The target is an XMAP215/Dis1/CLASP TOG domain-containing protein from Eumetazoa.

Target sequence: MAEEVDFNKLPLEERVQHKVWKARVSGYEGCVKHFKTIDDENSNEFSKYVSLLKKFVVDSNAVAQEKGLDAVLTFVECASPTISGRY

Starting nanobody, numbered sequentially along the chain: QVQLVESGGGSVQPGESLRLSCQASGRILGIPTMAWYRQAPGKQRELVARISHSGRIKYGDSAWGRFTISRDNTRNTVYLQMTSLNVEDTAVYYCNGYAVILADTLEVEPYWGRGTQVTVSS

In silico complex, binder last:
Amino acid sequence: MAEEVDFNKLPLEERVQHKVWKARVSGYEGCVKHFKTIDDENSNEFSKYVSLLKKFVVDSNAVAQEKGLDAVLTFVECASPTISGRY
Amino acid sequence: QVQLVESGGGSVQPGESLRLSCQASGRILGIPTMAWYRQAPGKQRELVARISHSGRIKYGDSAWGRFTISRDNTRNTVYLQMTSLNVEDTAVYYCNGYAVILADTLEVEPYWGRGTQVTVSS
Repeated sequence: MAEEVDFNKLPLEERVQHKVWKARVSGYEGCVKHFKTIDDENSNEFSKYVSLLKKFVVDSNAVAQEKGLDAVLTFVECASPTISGRY
Repeated sequence: QVQLVESGGGSVQPGESLRLSCQASGRILGIPTMAWYRQAPGKQRELVARISHSGRIKYGDSAWGRFTISRDNTRNTVYLQMTSLNVEDTAVYYCNGYAVILADTLEVEPYWGRGTQVTVSS
């Protein structure tokens, strides 16, 4: 039985909240790519993740936690201050 | 406590170069954006250059083509290489950064250095 499912077929929002840490890594890496492709810093695509950002950096799995931090830093650099919760 | 410290300012003649450095220190998860601003006497503070953790760069109007911003993420340091300086570049140059800090909540706060004087005169 394969332990690694094709997590890339799941929505990003599901992957970053998944119970399997490898799915969360896939989600975080996907977020990094996704946030960089959004031209409008006020896009609602950023708003989907605001409430999740703390969980990214406190992920219980050390590998996932590093990837979660990458996603948070990318979010903050790409999204407007209004959406990121900072002035 | 987060602290930004600039260095490299000074007096030079027109046409000469200077390199500014700014190092961030403190309990920081990361710094998504670091920037240089400047303020000449009687003028508003203006963006000179901004660089993201991922390397995305934006230059202010007065800096385009003459100044280069870069950063070293492992040292939390940002640099501004200024070339072909002229009298109108005389200003106090400020380092700015947004730091991500984990306290009870995830916080993103701007921090400013004290500034470093750049003077260009004959």

All structures and binding outcomes here are computer predictions, not measurements.

## Round 1: Leu29Asp/Ser52Thr

What does Leu29Asp/Ser52Thr do to the nanobody? Predicted affinity falls. In the parent sequence, CDR1's Leu29 grazes the target's Leu69, while CDR2's Ser52 hydrogen-bonds to the target's Glu77. The variant has no reliable pose, so either the new charge or the added methyl could be responsible.

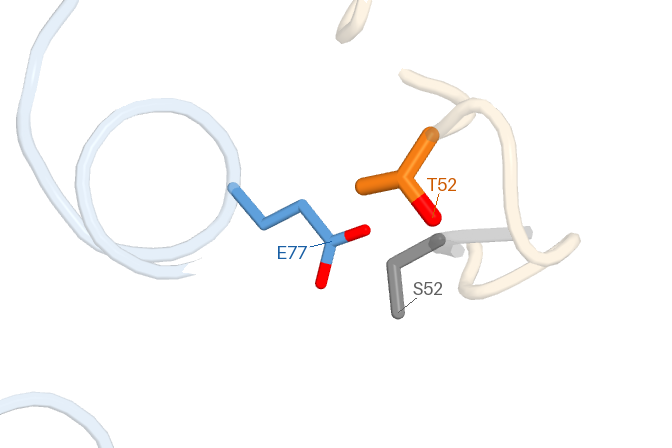
Ser52Thr beside the target's Glu77, with the old side chain gray, the new one orange and target residues blue. Here and below, any dashes link polar atoms that lie close in one sampled model; the discussion ignores those that don't recur across predictions.

## Round 2: Ile31Val/Leu102Ile

How do the conservative swaps Ile31Val/Leu102Ile fare? They give a poorer predicted binder. Ile31 in CDR1 normally brushes the target's Leu73, and Leu102 in CDR3 rests against its Lys54. Both positions stay hydrophobic, so shape may matter, but the variant's placement is too uncertain to tell.

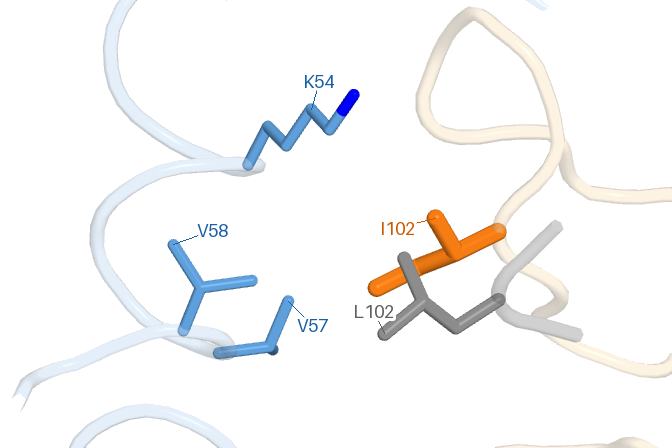
Leu102Ile with the target's Lys54, Val57 and Val58.

## Round 3: Val108Ile

What about Val108Ile in CDR3? It is predicted to be harmless. Isoleucine lies against the target's Val76 and Arg86 just as valine does, so the site seems to accept an extra carbon without rewarding it.

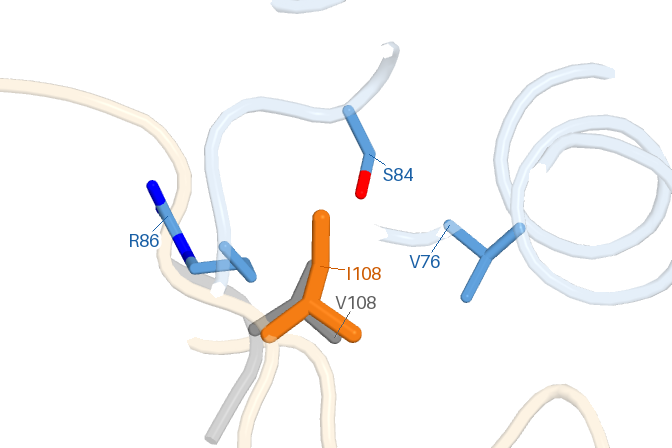
Val108Ile with the target's Val76, Ser84 and Arg86.

## Round 4: Leu106Asp

How does CDR3 respond to Leu106Asp? Predicted affinity falls, and no dependable pose emerges. Leu106 nestles against the target's Leu53 and Lys54. Aspartate could in principle pair with the lysine, but this spot probably needs a nonpolar surface more than a complementary charge.

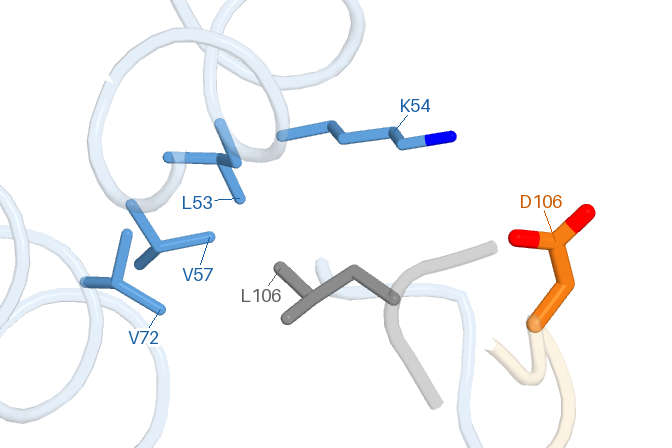
Leu106Asp, overlaid on the earlier pose, with the target's Leu53, Lys54, Val57 and Val72.

## Round 5: Val100Gly/Leu102Trp

What comes of Val100Gly/Leu102Trp, both in CDR3? The pair is predicted to be damaging. Glycine removes the side chain that meets the target's Leu73, while tryptophan adds bulk where leucine meets its Lys54. Either could explain why the variant cannot be placed reliably.

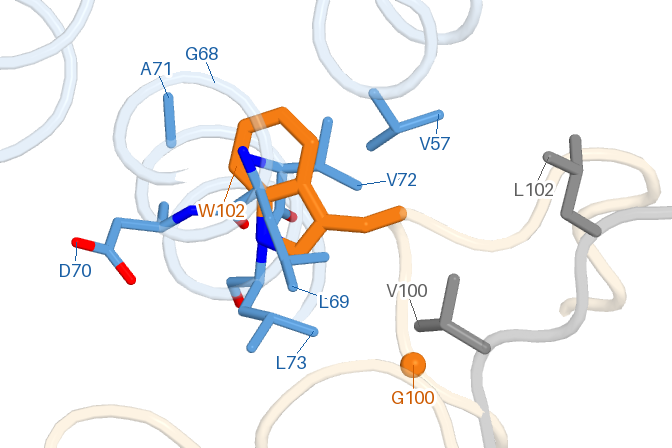
Val100Gly/Leu102Trp, overlaid on the earlier pose, with target residues including Val57, Leu69, Val72 and Leu73.

## Round 6: His53Phe/Leu102Val

And His53Phe/Leu102Val? This is a poorer predicted binder, with no settled pose. CDR2's His53 leans on the target's Leu73, and phenylalanine keeps a ring but cannot form side-chain hydrogen bonds. Valine shortens CDR3's reach toward the target's Lys54. The two effects cannot be separated.

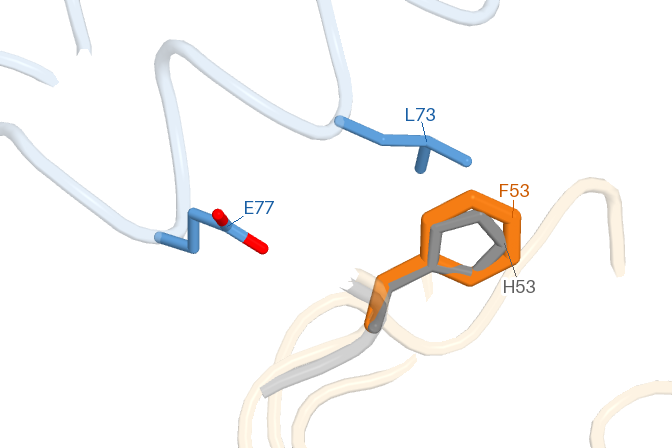
His53Phe, overlaid on the earlier pose, with the target's Leu73 and Glu77.

## Round 7: Thr33Ser

What happens with Thr33Ser in CDR1? Predicted affinity holds about level. Threonine only skims the target's Glu77, and serine makes no consistent contact. The neighboring Pro32 also loses touch with Glu77, so these contacts appear to contribute little in this pose.

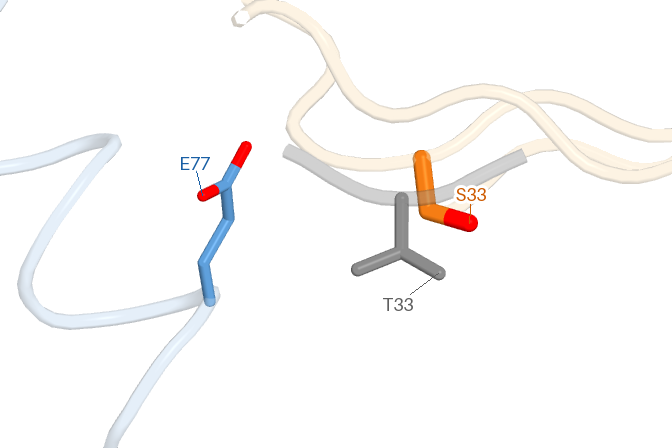
Thr33Ser beside the target's Glu77.

## Round 8: Ile31His/Leu102Ile

Where does Ile31His/Leu102Ile lead? It is predicted to be harmful, and the pose is unresolved. Histidine brings polarity near the target's Leu73, while isoleucine moves the branch point of the side chain facing its Lys54. Leu102Ile also appears in round 2, making it a suspect, though it is never tested alone.

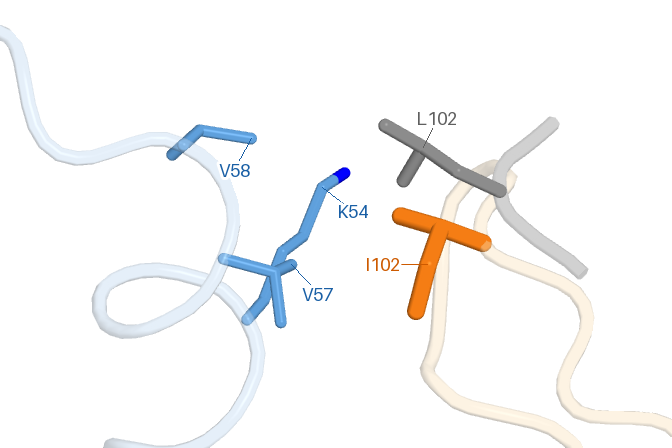
Leu102Ile with the target's Lys54, Val57 and Val58.

## Round 9: Pro32Ala

What is the effect of Pro32Ala in CDR1? Predicted affinity rises sharply, and this variant becomes the parent sequence. Proline sits against the target's Leu73, Val76 and Glu77, and alanine keeps Val76 and Glu77.

The nanobody's Ser52 and Ser54 give up their hydrogen bonds to Glu77, while the backbone of its Thr33 gains one. Its Leu106 also reaches the target's Val72. Removing proline's rigid ring plausibly lets CDR1 settle more closely against the helix.

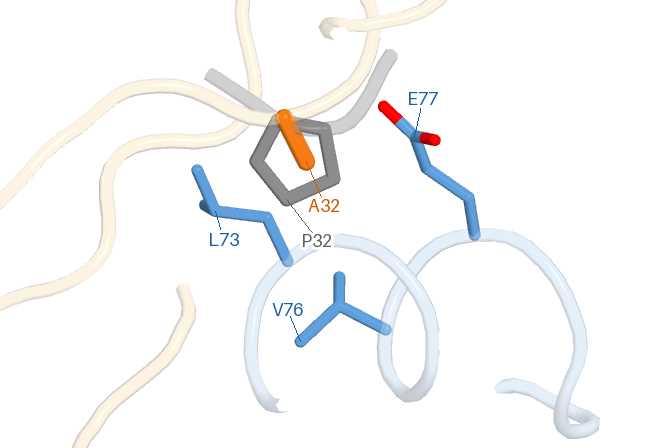
Pro32Ala with the target's Leu73, Val76 and Glu77.

## Round 10: Gly30Ser

How does Gly30Ser in CDR1 compare? Predicted affinity falls. Glycine hardly reaches the target's Leu73, whereas serine presses on Leu69 and Leu73. The nanobody's Leu29 picks up Leu69 and its Leu102 picks up Val58, but its Val100 loses Leu73. A hydroxyl may be a poor match for these leucines, despite the added contact.

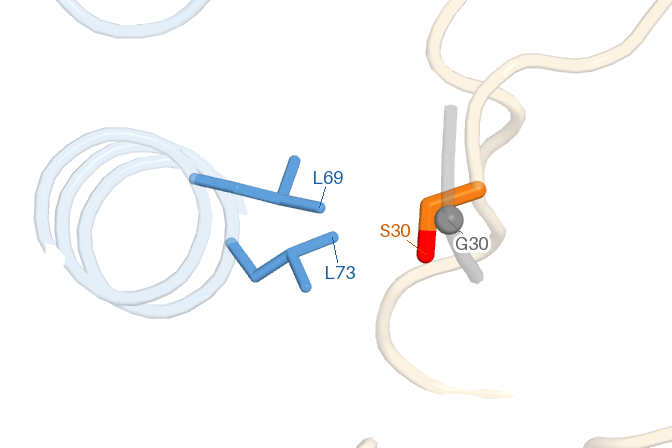
Gly30Ser with the target's Leu69 and Leu73.

## Round 11: Leu29Tyr

What does Leu29Tyr bring to CDR1? It is predicted to be damaging. Leucine touches the target's Val57, and tyrosine extends to Val58 as well, but the nanobody's Val100 again loses the target's Leu73. The larger ring may nudge the loops into a less favorable fit.

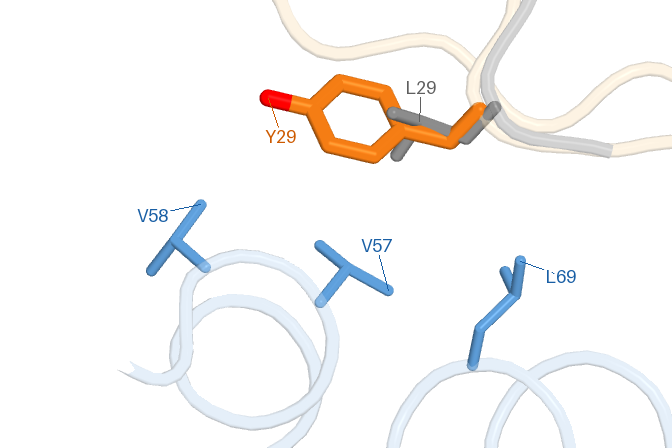
Leu29Tyr with the target's Val57, Val58 and Leu69.

## Round 12: Leu29Gly/Tyr98Phe

How does Leu29Gly/Tyr98Phe turn out? It is a far poorer predicted binder, lacking a credible pose. Glycine removes the side chain that meets the target's Val57 and may loosen CDR1. Tyr98 in CDR3 has no lasting target contact, so losing the leucine seems the likelier cause, though neither mutation is isolated.

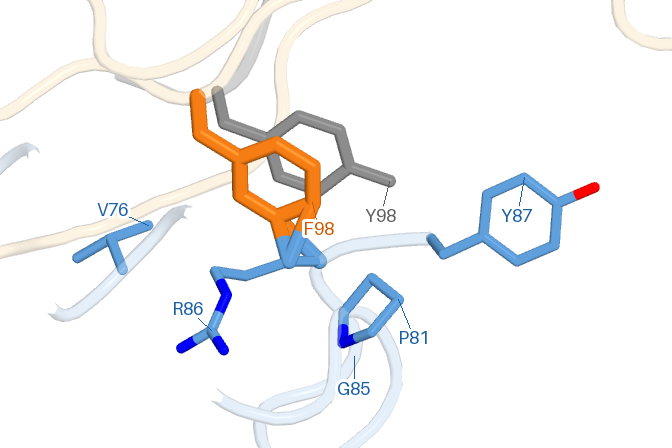
Tyr98Phe with target residues including Val76, Arg86 and Tyr87.

## Round 13: Ile31Asp

What follows from Ile31Asp in CDR1? Predicted affinity falls steeply, and the pose becomes uncertain. Isoleucine's light touch on the target's Leu73 hardly explains so large an effect. It may support the loop's shape, or a charge may be costly beside this hydrophobic patch.

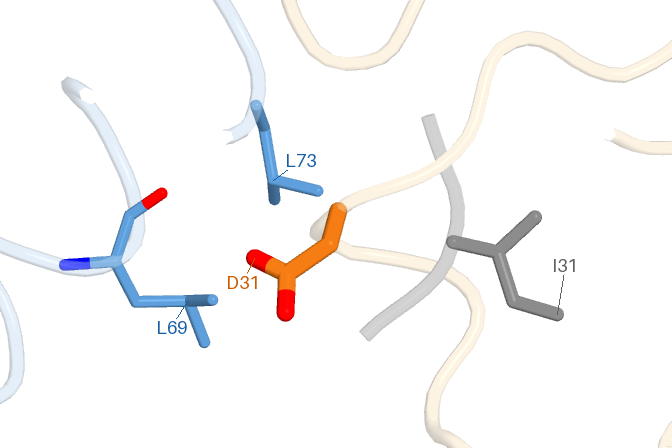
Ile31Asp, overlaid on the earlier pose, with the target's Leu69 and Leu73.

## Round 14: Gly30Ala/Ser52Asn

What about Gly30Ala/Ser52Asn? The pair is predicted to be tolerated, with no clear gain, so the parent sequence stays. Alanine settles against the target's Leu69 and Leu73, and asparagine firms up serine's faint contact with its Glu77. The nanobody's Leu29 gains Leu69, while its Val100 loses Leu73.

That loss therefore need not lower predicted affinity overall. A methyl may suit the leucines better than serine's hydroxyl, or Asn52 may compensate.

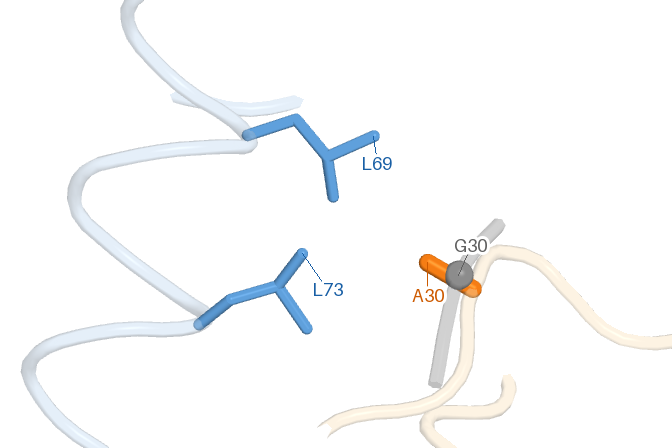
Gly30Ala with the target's Leu69 and Leu73.

## Round 15: Ala32Lys

How does CDR1 take Ala32Lys? It is predicted to be very harmful, and no trustworthy pose remains. Alanine fits against the target's Val76 and Glu77. Lysine could offer Glu77 an opposite charge, but it is probably too long for the space.

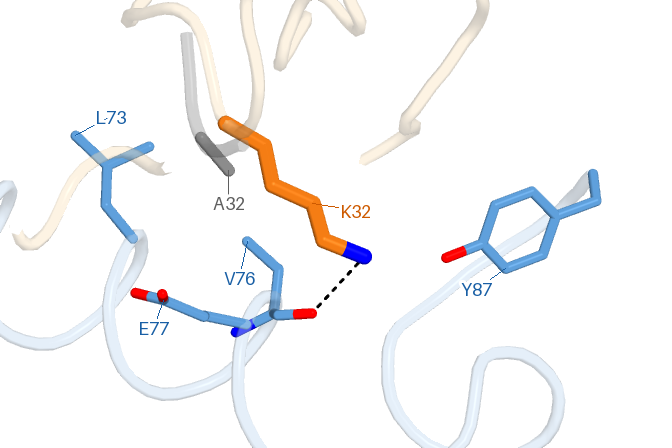
Ala32Lys with the target's Leu73, Val76, Glu77 and Tyr87.

## Round 16: Ser54Arg/Tyr98Thr

What does Ser54Arg/Tyr98Thr do? It yields a better predicted binder and becomes the parent sequence. CDR2's Ser54 only grazes the target's Lys36. Arginine forms a salt bridge with the target's Asp70, though it also brings a like charge near Lys36.

In CDR3, Thr98 lightly touches the target's Val76, where tyrosine had no stable contact, and Leu102 gains Val58. The salt bridge is an appealing explanation, but the mutations arrive together, so neither can take the credit.

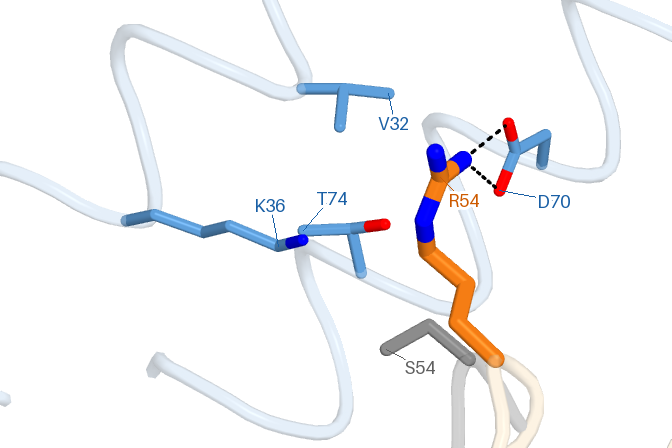
Ser54Arg with the target's Val32, Lys36, Asp70 and Thr74.

## Round 17: Thr33Ile/Val108Ile

What is the result of Thr33Ile/Val108Ile? Predicted affinity falls. Ile108 keeps valine's contacts with the target's Val76, Ser84 and Tyr87. Ile33 rests against the target's Glu77 but loses threonine's backbone hydrogen bond to it. The nanobody's His53 also loses its hydrogen bonds to Glu77, and its Ala32 trades Glu77 for Leu73.

Val108Ile is neutral in round 3, albeit in an earlier parent sequence, so the likelier cause is Ile33 disturbing this polar network.

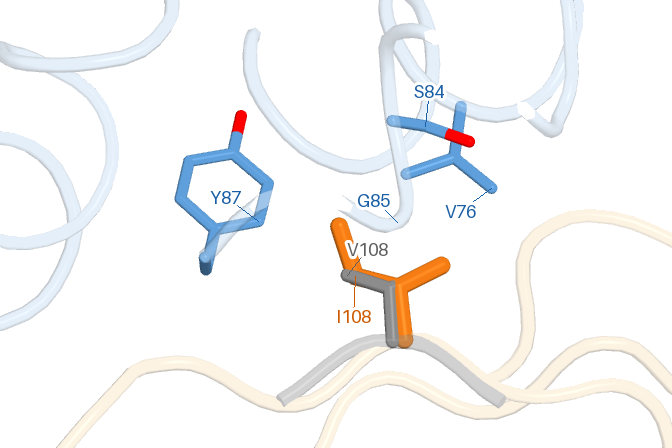
Val108Ile with the target's Val76, Ser84, Gly85 and Tyr87.

## What the target wants

The best design carries Pro32Ala/Ser54Arg/Tyr98Thr. It is a far better predicted binder than the starting nanobody, though its modelled interface is only moderately certain.

Final sequence: QVQLVESGGGSVQPGESLRLSCQASGRILGIATMAWYRQAPGKQRELVARISHRGRIKYGDSAWGRFTISRDNTRNTVYLQMTSLNVEDTAVYYCNGTAVILADTLEVEPYWGRGTQVTVSS

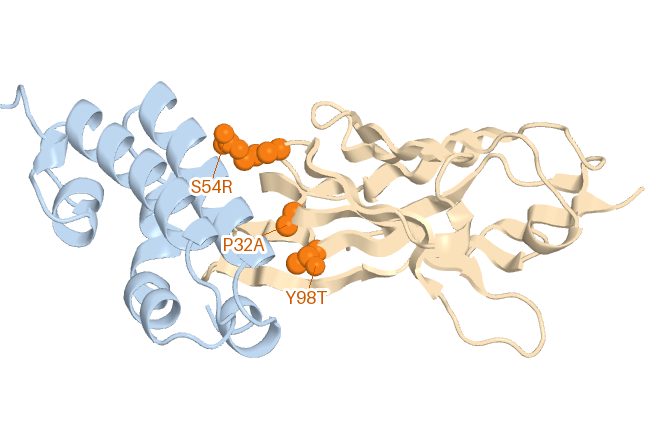
The final complex, with the target pale blue, the nanobody pale orange and side chains that differ from the start as orange spheres.

The predictions favor a small residue at nanobody position 32, where alanine fits against the target's Val76 and Glu77. Around it they favor polar partners: Thr33's backbone bonds to the target's Glu77, and His53 to its Asp70 and Glu77. Arg54 also pairs with Asp70, although its benefit is seen only together with Thr98.

Elsewhere, they favor medium-sized hydrophobic side chains. The nanobody's Leu29 covers the target's Val57, Val100 meets Leu73, Leu102 meets Lys54 and Val58, and Leu106 meets Leu53, Lys54 and Tyr87. Valine or isoleucine suits position 108, beside the target's Val76. CDR3 also holds the target's Lys54 through Asp104's backbone and touches its Tyr87 through Thr105, though neither position is varied.

The predictions argue against aspartate at nanobody positions 31 and 106, lysine at 32, serine at 30, tyrosine at 29 and probably isoleucine at 33. Leu102 is best left alone, although it is only ever changed alongside another mutation. Throughout, they favor a side chain's fit and chemistry over simply touching more of the target.